Side-chain preferences of a nanobody modelled against ribosomal protein uL29

The target is the bacterial large ribosomal subunit protein uL29: MKKSQRKEIKEKTFEELQADGRNLRQELLHLRLQQASAQLEKSARLNTLRRDIARIETRLSQIRISKAAAPAQTAG

The starting nanobody, numbered sequentially along its chain, is: QVQLVESGGGSVQAGGSLRLSCAASGQFSLIRVFGWFRQAPGKEREGVAALKKSDGSTYYADSVKGRFTVSLDNAKNTVYLQMNSLKPEDTALYYCAARFSNLFGGLDSEYYSYWGQGTQVTVSA

In silico complex, binder last:
């Protein structure tokens, strides 16, 4: 993951990250459907999409935990 | 089912201009960012320009700033690349690309999911 990408995720609001996550999940679903119809061969992009979705979910979880002030045990 | 088809490539002398078009079809309403990329023989593909559909924001590689302009015709679902003051080093196969998210924006090709087949631009000295 590039340094600029880590910074972008850290600086976005919870709501912005939720919207980005929805858009990435939509892209992942659409790309899988297009690939299944033999229209696209982008398996590396699928992995990148999955990874970016996971990064967003991790950040959303961190924000929820920090607001609850009970982080430690679930750090991953 | 997003498909991108580039057109407008060709041969031109240095100092000349060309306008590339990229027509989007299928579920193009899901596209949030269009990008233009290019690849010269023996070189890596590089980002040239990008346009964010929501607010019209544009991004350019330093090598093309002031010479190239990306624009969008929403009614035609077509993105354009106006290339002015062309130089021999602009010779490349030019690709249109698209993605559904603004996250990790900019000109990094690994974040674009949908690609056209490319259109050749050749600039003679």
């Amino acid at each position: 993951m590039k340094k600029s990408q880590r910074k972008e995720i850290k600086e976005k609001t919870f709501e912005e990250l939720q919207a980005d996550g929805r858009n990435l999940r939509q892209e992942l679903l659409h790309l899988r459907l297009q690939q299944a119809s033999a229209q696209l061969e982008k398996s590396a992009r699928l992995n990148t999409l999955r990874r970016d979705i996971a990064r967003i979910e991790t950040r959303l979880s961190q924000i929820r935990i920090s607001k609850a002030a009970a982080p430690a045990q679930t750090a991953g | 089912q997003v498909q991108l088809v580039e057109s407008g490539g060709g041969s031109v002398q240095a100092g000349g201009s060309l306008r590339l078009s990229c027509a989007a079809s299928g579920q193009f309403s899901l596209i949030r960012v269009f990008g233009w990329f290019r690849q010269a023989p023996g070189k890596e593909r590089e980002g040239v320009a990008a346009l964010k559909k929501s607010d019209g924001s544009t991004y350019y590689a330093d090598s093309v700033k002031g010479r190239f302009t990306v624009s969008l015709d929403n009614a035609k679902n077509t993105v354009y690349l106006q290339m002015n003051s062309l130089k021999p080093e602009d010779t490349a196969l030019y690709y249109c690309a698209a993605r559904f998210s603004n996250l990790f924006g900019g000109l990094d090709s690994e974040y674009y999911s949908y690609w056209g087949q490319g259109t050749q631009v050749t600039v003679s000295a």

All structures and binding changes described here are computational predictions, not measurements.

The first variant combines F100L and S113R in CDR3 and is predicted to be deleterious. In the starting design, F100 lies against target Q26, E27 and H30, while S113 hydrogen-bonds to target E27 and R45. The variant cannot be placed reliably, so its contacts are unknown. Leucine gives up a broad aromatic face, and arginine brings bulk and positive charge near target R45, so either swap could be responsible.

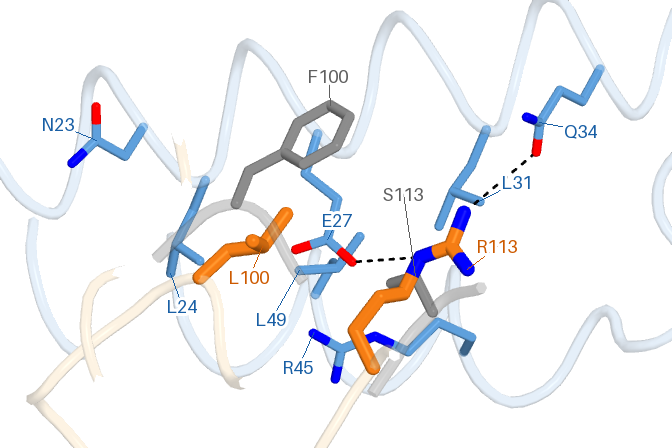
S113R and F100L near target E27, L31 and R45, with old side chains in gray, new ones in orange and target residues in blue. In every panel, a dashed line is a polar contact in that particular model; the description keeps to bonds found in a majority of the models.

With Y112L and Y114N, also in CDR3, computed binding goes down. Y112 only grazes target R45, but Y114 covers target L31 and Q34 and hydrogen-bonds to the L31 backbone. No dependable pose emerges. A short, polar asparagine seems a poor cover for a leucine, although the loss of Y112 may also matter.

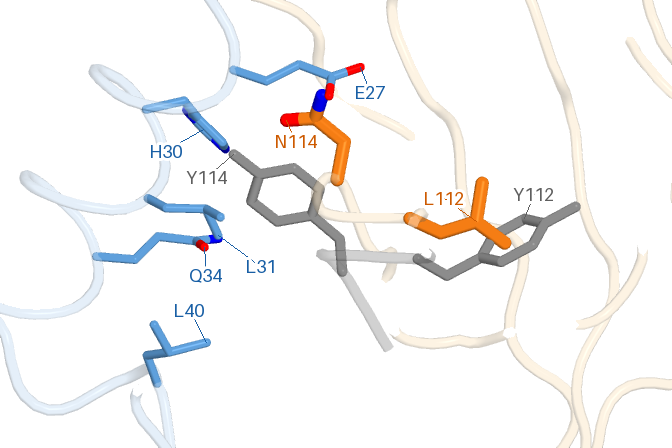
Y114N and Y112L beside target E27, H30, L31 and Q34.

The CDR1 swap Q27H is predicted to be beneficial. The glutamine both touches and hydrogen-bonds to target H30, and the histidine keeps only the close contact in this model, perhaps fitting better as one ring against another. Elsewhere, binder S101 gains a backbone hydrogen bond with target E27, and binder Y111 settles against target R45. This variant becomes the template, the best design so far and the basis for subsequent swaps.

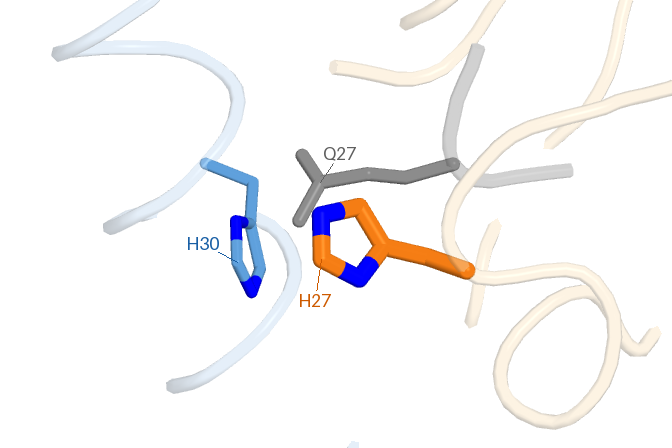
Q27H next to target H30.

Pairing R32Q in CDR1 with Y111E in CDR3 is predicted to be neutral. Binder residue 32 largely withdraws from target N23. Y111 hydrogen-bonds to target Q5 and R51 and rests against R45 and T48, whereas the glutamate keeps only the backbone hydrogen bond with R45. These losses may be offset as binder L103 reaches target D52 and binder R99 no longer sits near the like-charged R45. The template is unchanged.

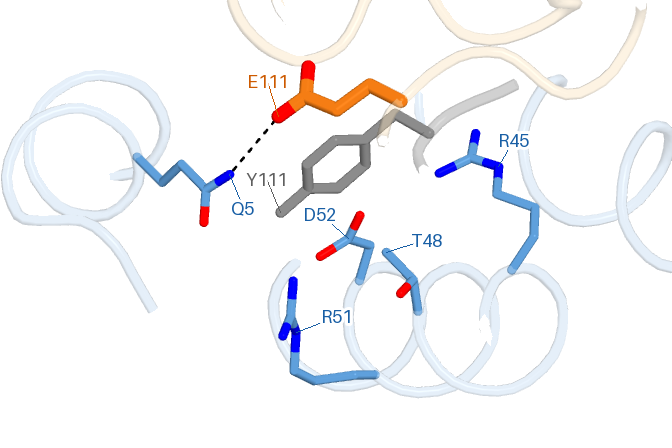
Y111E among target Q5, R45, T48, R51 and D52.

For R99N with F100Y in CDR3, computed binding goes down sharply. Removing R99 might be expected to ease repulsion from target R45, but the accompanying swap adds a hydroxyl to a ring already fitted against target Q26, E27 and H30. The resulting pose is too uncertain to show which change does the harm.

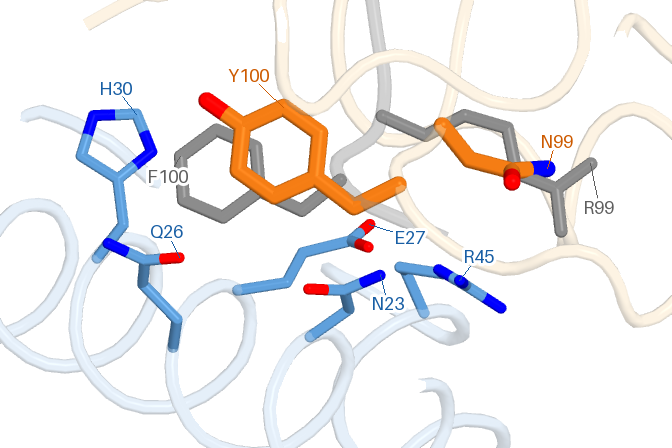
F100Y and R99N near target Q26, E27, H30 and R45.

The CDR1 pair H27Q and R32K is predicted to be damaging. In the template these positions touch target H30 and N23, respectively, and their new contacts cannot be established. Because the first swap undoes a favorable change, it is the likelier cause, though the two are not separated here.

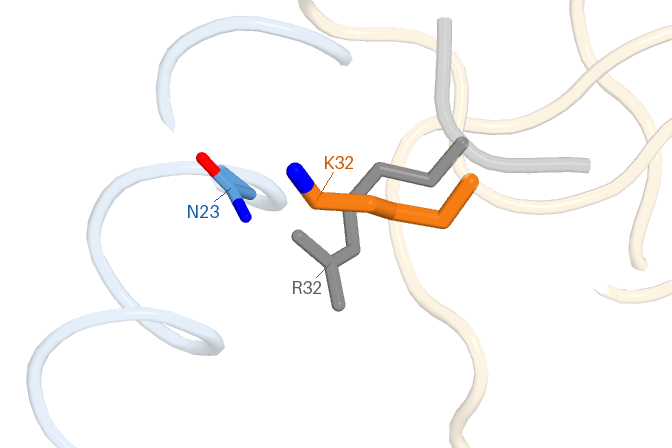
R32K beside target N23.

Combining R32K with Y111Q is predicted to be advantageous. The lysine only brushes target N23, and the glutamine gives up the tyrosine's side-chain contacts while retaining the backbone hydrogen bond with target R45. Binder E110 gains a backbone hydrogen bond with R45 too, and binder R99 is no longer close to that positive charge, although S101 loses its bond with target E27. This stretch of CDR3 may therefore depend more on its main chain than on the tyrosine ring. Both swaps enter the template.

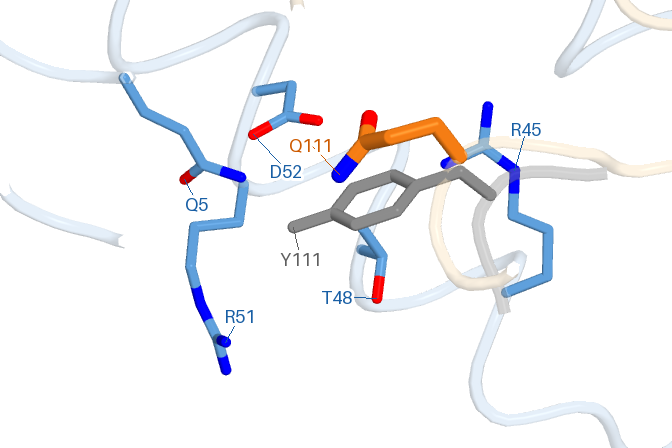
Y111Q among target Q5, R45, T48, R51 and D52.

When R99K and E110G are introduced in CDR3, computed binding goes up. Residue 99 remains in marginal contact with target E27, and residue 110 keeps its backbone hydrogen bond with target R45, which needs no side chain. Binder S101 gains a hydrogen bond to target D20. Glycine may let the loop settle more easily, but the credit belongs to the pair, and both are carried forward.

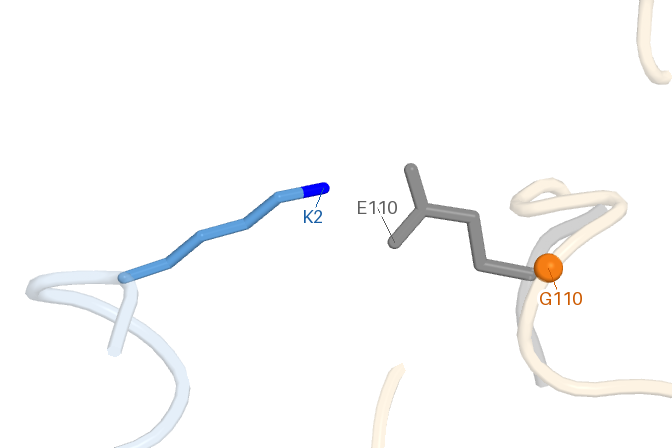
E110G near target K2.

L30S in CDR1 and N102T in CDR3 are together predicted to be deleterious. Both sites are peripheral: binder residue 30 loses a faint contact with target H30, and residue 102 still skims target E8, K12 and D20. The clearer losses lie elsewhere, as binder V2 gives up its backbone hydrogen bond with target Q34 and binder Y114 parts from target E27. The swapped residues may help position the loops without contributing much contact themselves.

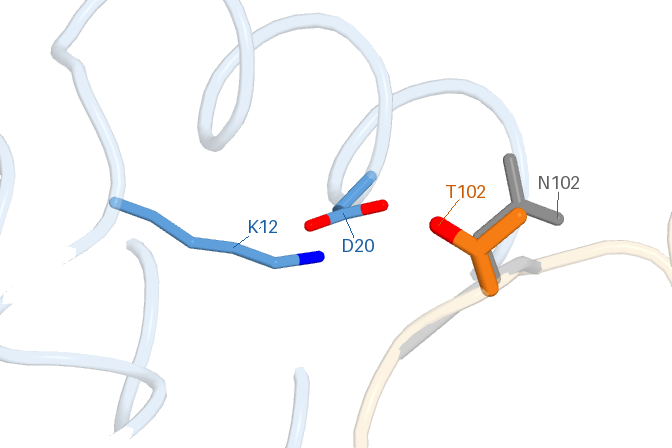
N102T near target K12 and D20.

The CDR3 swaps G105N and G106L are predicted to be beneficial. G105 lies just within reach of target E8, G106 has no persistent contact, and neither replacement engages the target steadily. Binder L103 shifts from target I56 to L24, while S101 loses its bond to target D20 and F104 leaves target D52. The contacts do not clearly explain the gain, though replacing two glycines could stiffen the loop in a useful shape. The template now includes both swaps.

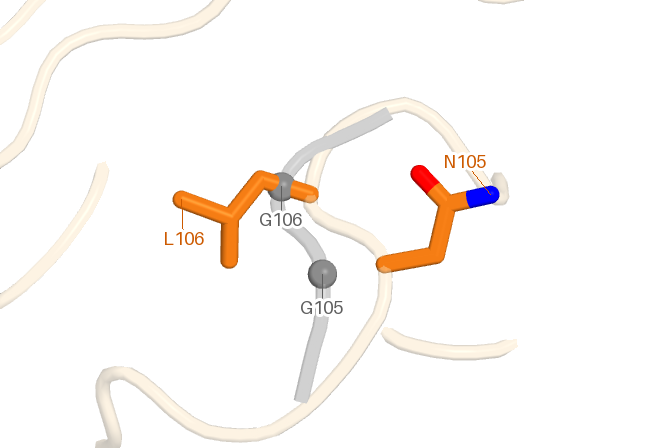
G105N and G106L, with no target residue close enough to be drawn.

On its own, S113T makes computed binding go down. Threonine preserves the serine's hydrogen bonds to target E27 and R45 and its contact with L31, and also presses against R45. Its neighbor, binder Y114, loses its close fit against L31. The extra methyl group appears to crowd a site that serine already fills.

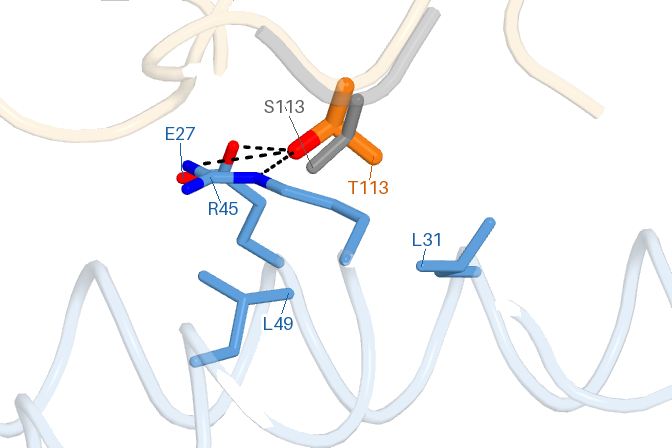
S113T among target E27, L31, R45 and L49.

At the same position, S113E is predicted to be severely damaging, and the complex can no longer be modelled with confidence. Glutamate could in principle pair with target R45, but it is much longer than serine and would bring negative charge beside target E27. Together with the threonine result, this suggests that the site has room only for a small side chain.

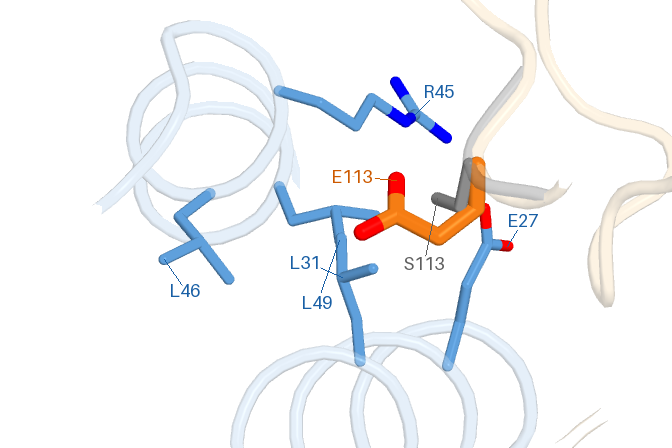
S113E laid onto the template's pose, among target E27, L31, R45 and L49.

S101I with Q111E, both in CDR3, is predicted to be strongly deleterious. In the template, S101 sits against target L24 and Q111 holds target R45 through the backbone, but the variant has no trustworthy pose. Since glutamate at 111 was tolerated in an earlier combination, suspicion falls on the bulky, branched isoleucine, although the surrounding loop has changed since then.

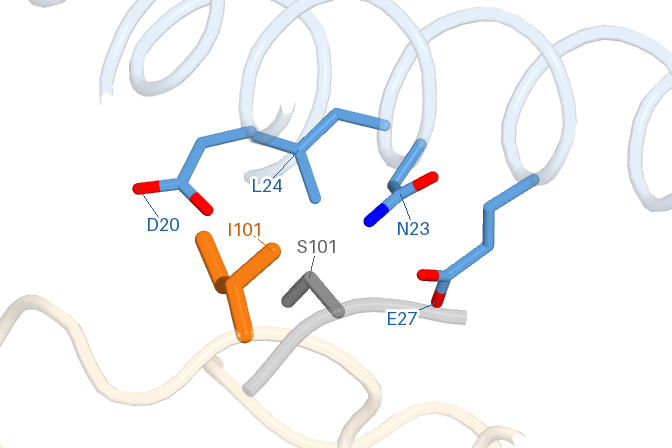
S101I near target D20, N23, L24 and E27.

Computed binding goes down steeply with G110E and Q111R. Both positions retain their backbone hydrogen bonds with target R45, and the arginine adds a salt bridge to target D52 and contact with T48. However, it also lies close to the positive target residues R45 and R55, and binder L103 loses target L24. Repulsion may outweigh the salt bridge, and restoring the glutamate at 110 may carry its own cost.

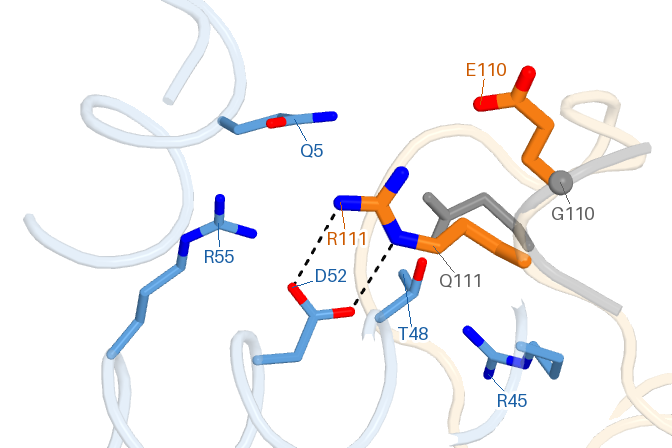
Q111R and G110E near target R45, T48, D52 and R55.

A variant carrying Y112S and Y114L is predicted to be highly damaging. In the template, Y112 is at the fringe of target R45, whereas Y114 spans target E27, L31 and Q34 and hydrogen-bonds to the backbone of the first two. No reliable pose is obtained. Leucine is hydrophobic but lacks the tyrosine's reach and hydroxyl, so the result is consistent with a need for Y114, without excluding a structural role for Y112.

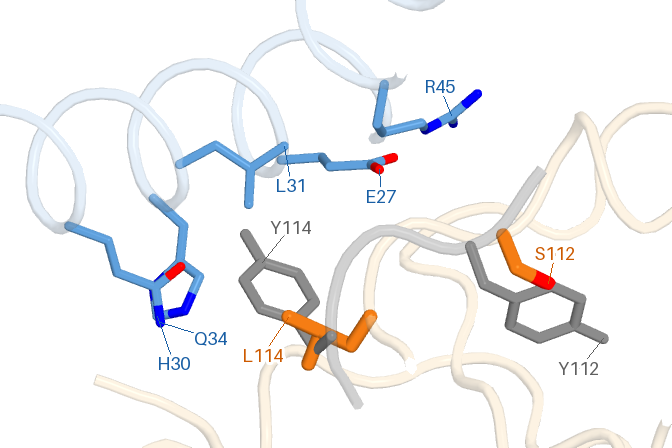
Y114L and Y112S beside target E27, L31, Q34 and R45.

With K99N and F100H, computed binding goes down by a wide margin and the binder's placement becomes uncertain. K99 makes only glancing contact with target E27 and R45, while F100 is seated against target Q26, E27 and H30. A smaller, more polar ring may cover that surface poorly, though asparagine at 99 is also common to this and an earlier strongly unfavorable variant.

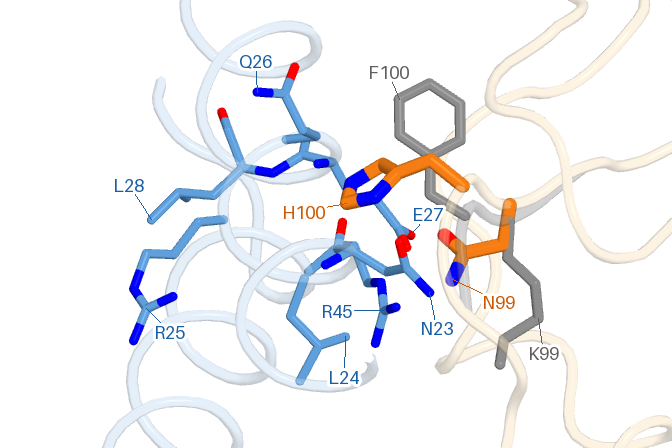
F100H and K99N laid onto the template's pose, near target N23, Q26, E27 and R45.

F100L combined with G110L is predicted to be strongly deleterious. L100 keeps target E27 and gains N23 but loses Q26 and H30, while L110 retains the backbone bond with target R45 and adds contact with A44. Binder Q1 and V2 also lose their hold on target Q34, and binder H27 loses the hydrogen bond it makes to target H30 in the template. Small gains by L103 and F104 evidently do not compensate, which suggests that the phenyl ring helps seat this whole edge of the binder.

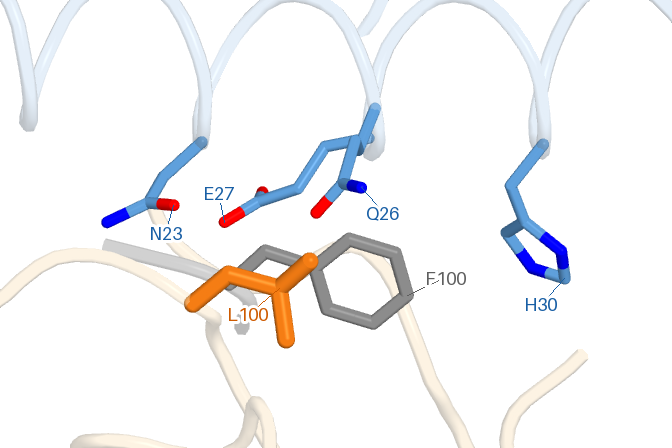
F100L beside target N23, Q26, E27 and H30.

F100Y alone is predicted to be deleterious. Tyrosine retains the phenylalanine's contacts, adds target N23 and hydrogen-bonds to target H30. Yet binder H27 loses its own hydrogen bond to H30, and binder V2 loses its backbone bond with target Q34. The hydroxyl appears to compete for a partner that is already engaged, so the added contacts bring no net benefit.

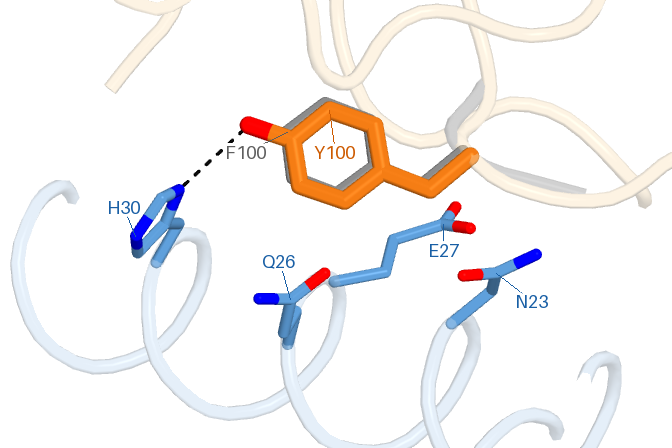
F100Y beside target N23, Q26, E27 and H30.

The best design overall is the template carrying Q27H, R32K, R99K, G105N, G106L, E110G and Y111Q. Its modelled interface is confident, and its predicted binding is far better than that of the starting nanobody. Its sequence is: QVQLVESGGGSVQAGGSLRLSCAASGHFSLIKVFGWFRQAPGKEREGVAALKKSDGSTYYADSVKGRFTVSLDNAKNTVYLQMNSLKPEDTALYYCAAKFSNLFNLLDSGQYSYWGQGTQVTVSA

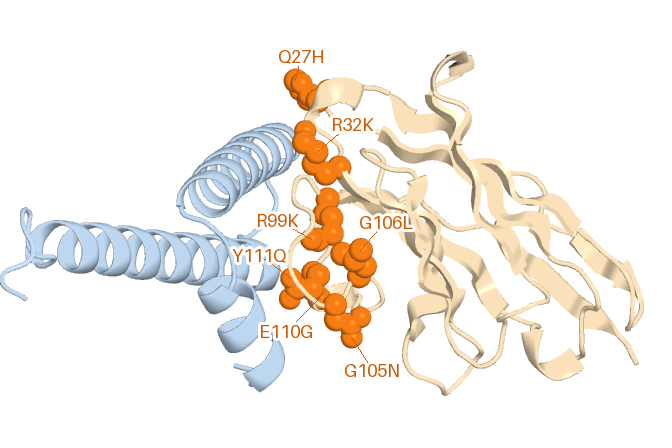
The whole final complex, with the target in pale blue, the binder in pale orange and side chains that differ from the start as orange spheres.

Against uL29, the predictions favor a binder anchored on the helical surface from target Q26 to Q34, together with R45. Binder position 100 is best served by phenylalanine against target Q26, E27 and H30, position 27 by histidine against H30, and position 113 by a small serine bridging target E27 and R45. Tyrosine at 114 covers target E27, L31 and Q34, although it was only ever varied together with Y112. The binder's N-terminus holds target Q34, and its hydrophobic L103 and F104, neither of them varied, extend the interface toward target L24 and I9.

Around target R45, the predictions favor backbone hydrogen bonds from uncharged residues, glycine at binder position 110 and glutamine at 111. They argue against enlarging S113 or adding a hydroxyl to F100 and, less directly, against bulk at 101, arginine at 111, and replacing the rings at 100 and 114 with smaller side chains. An extra contact is not favored when it displaces a neighbor or brings like charges together.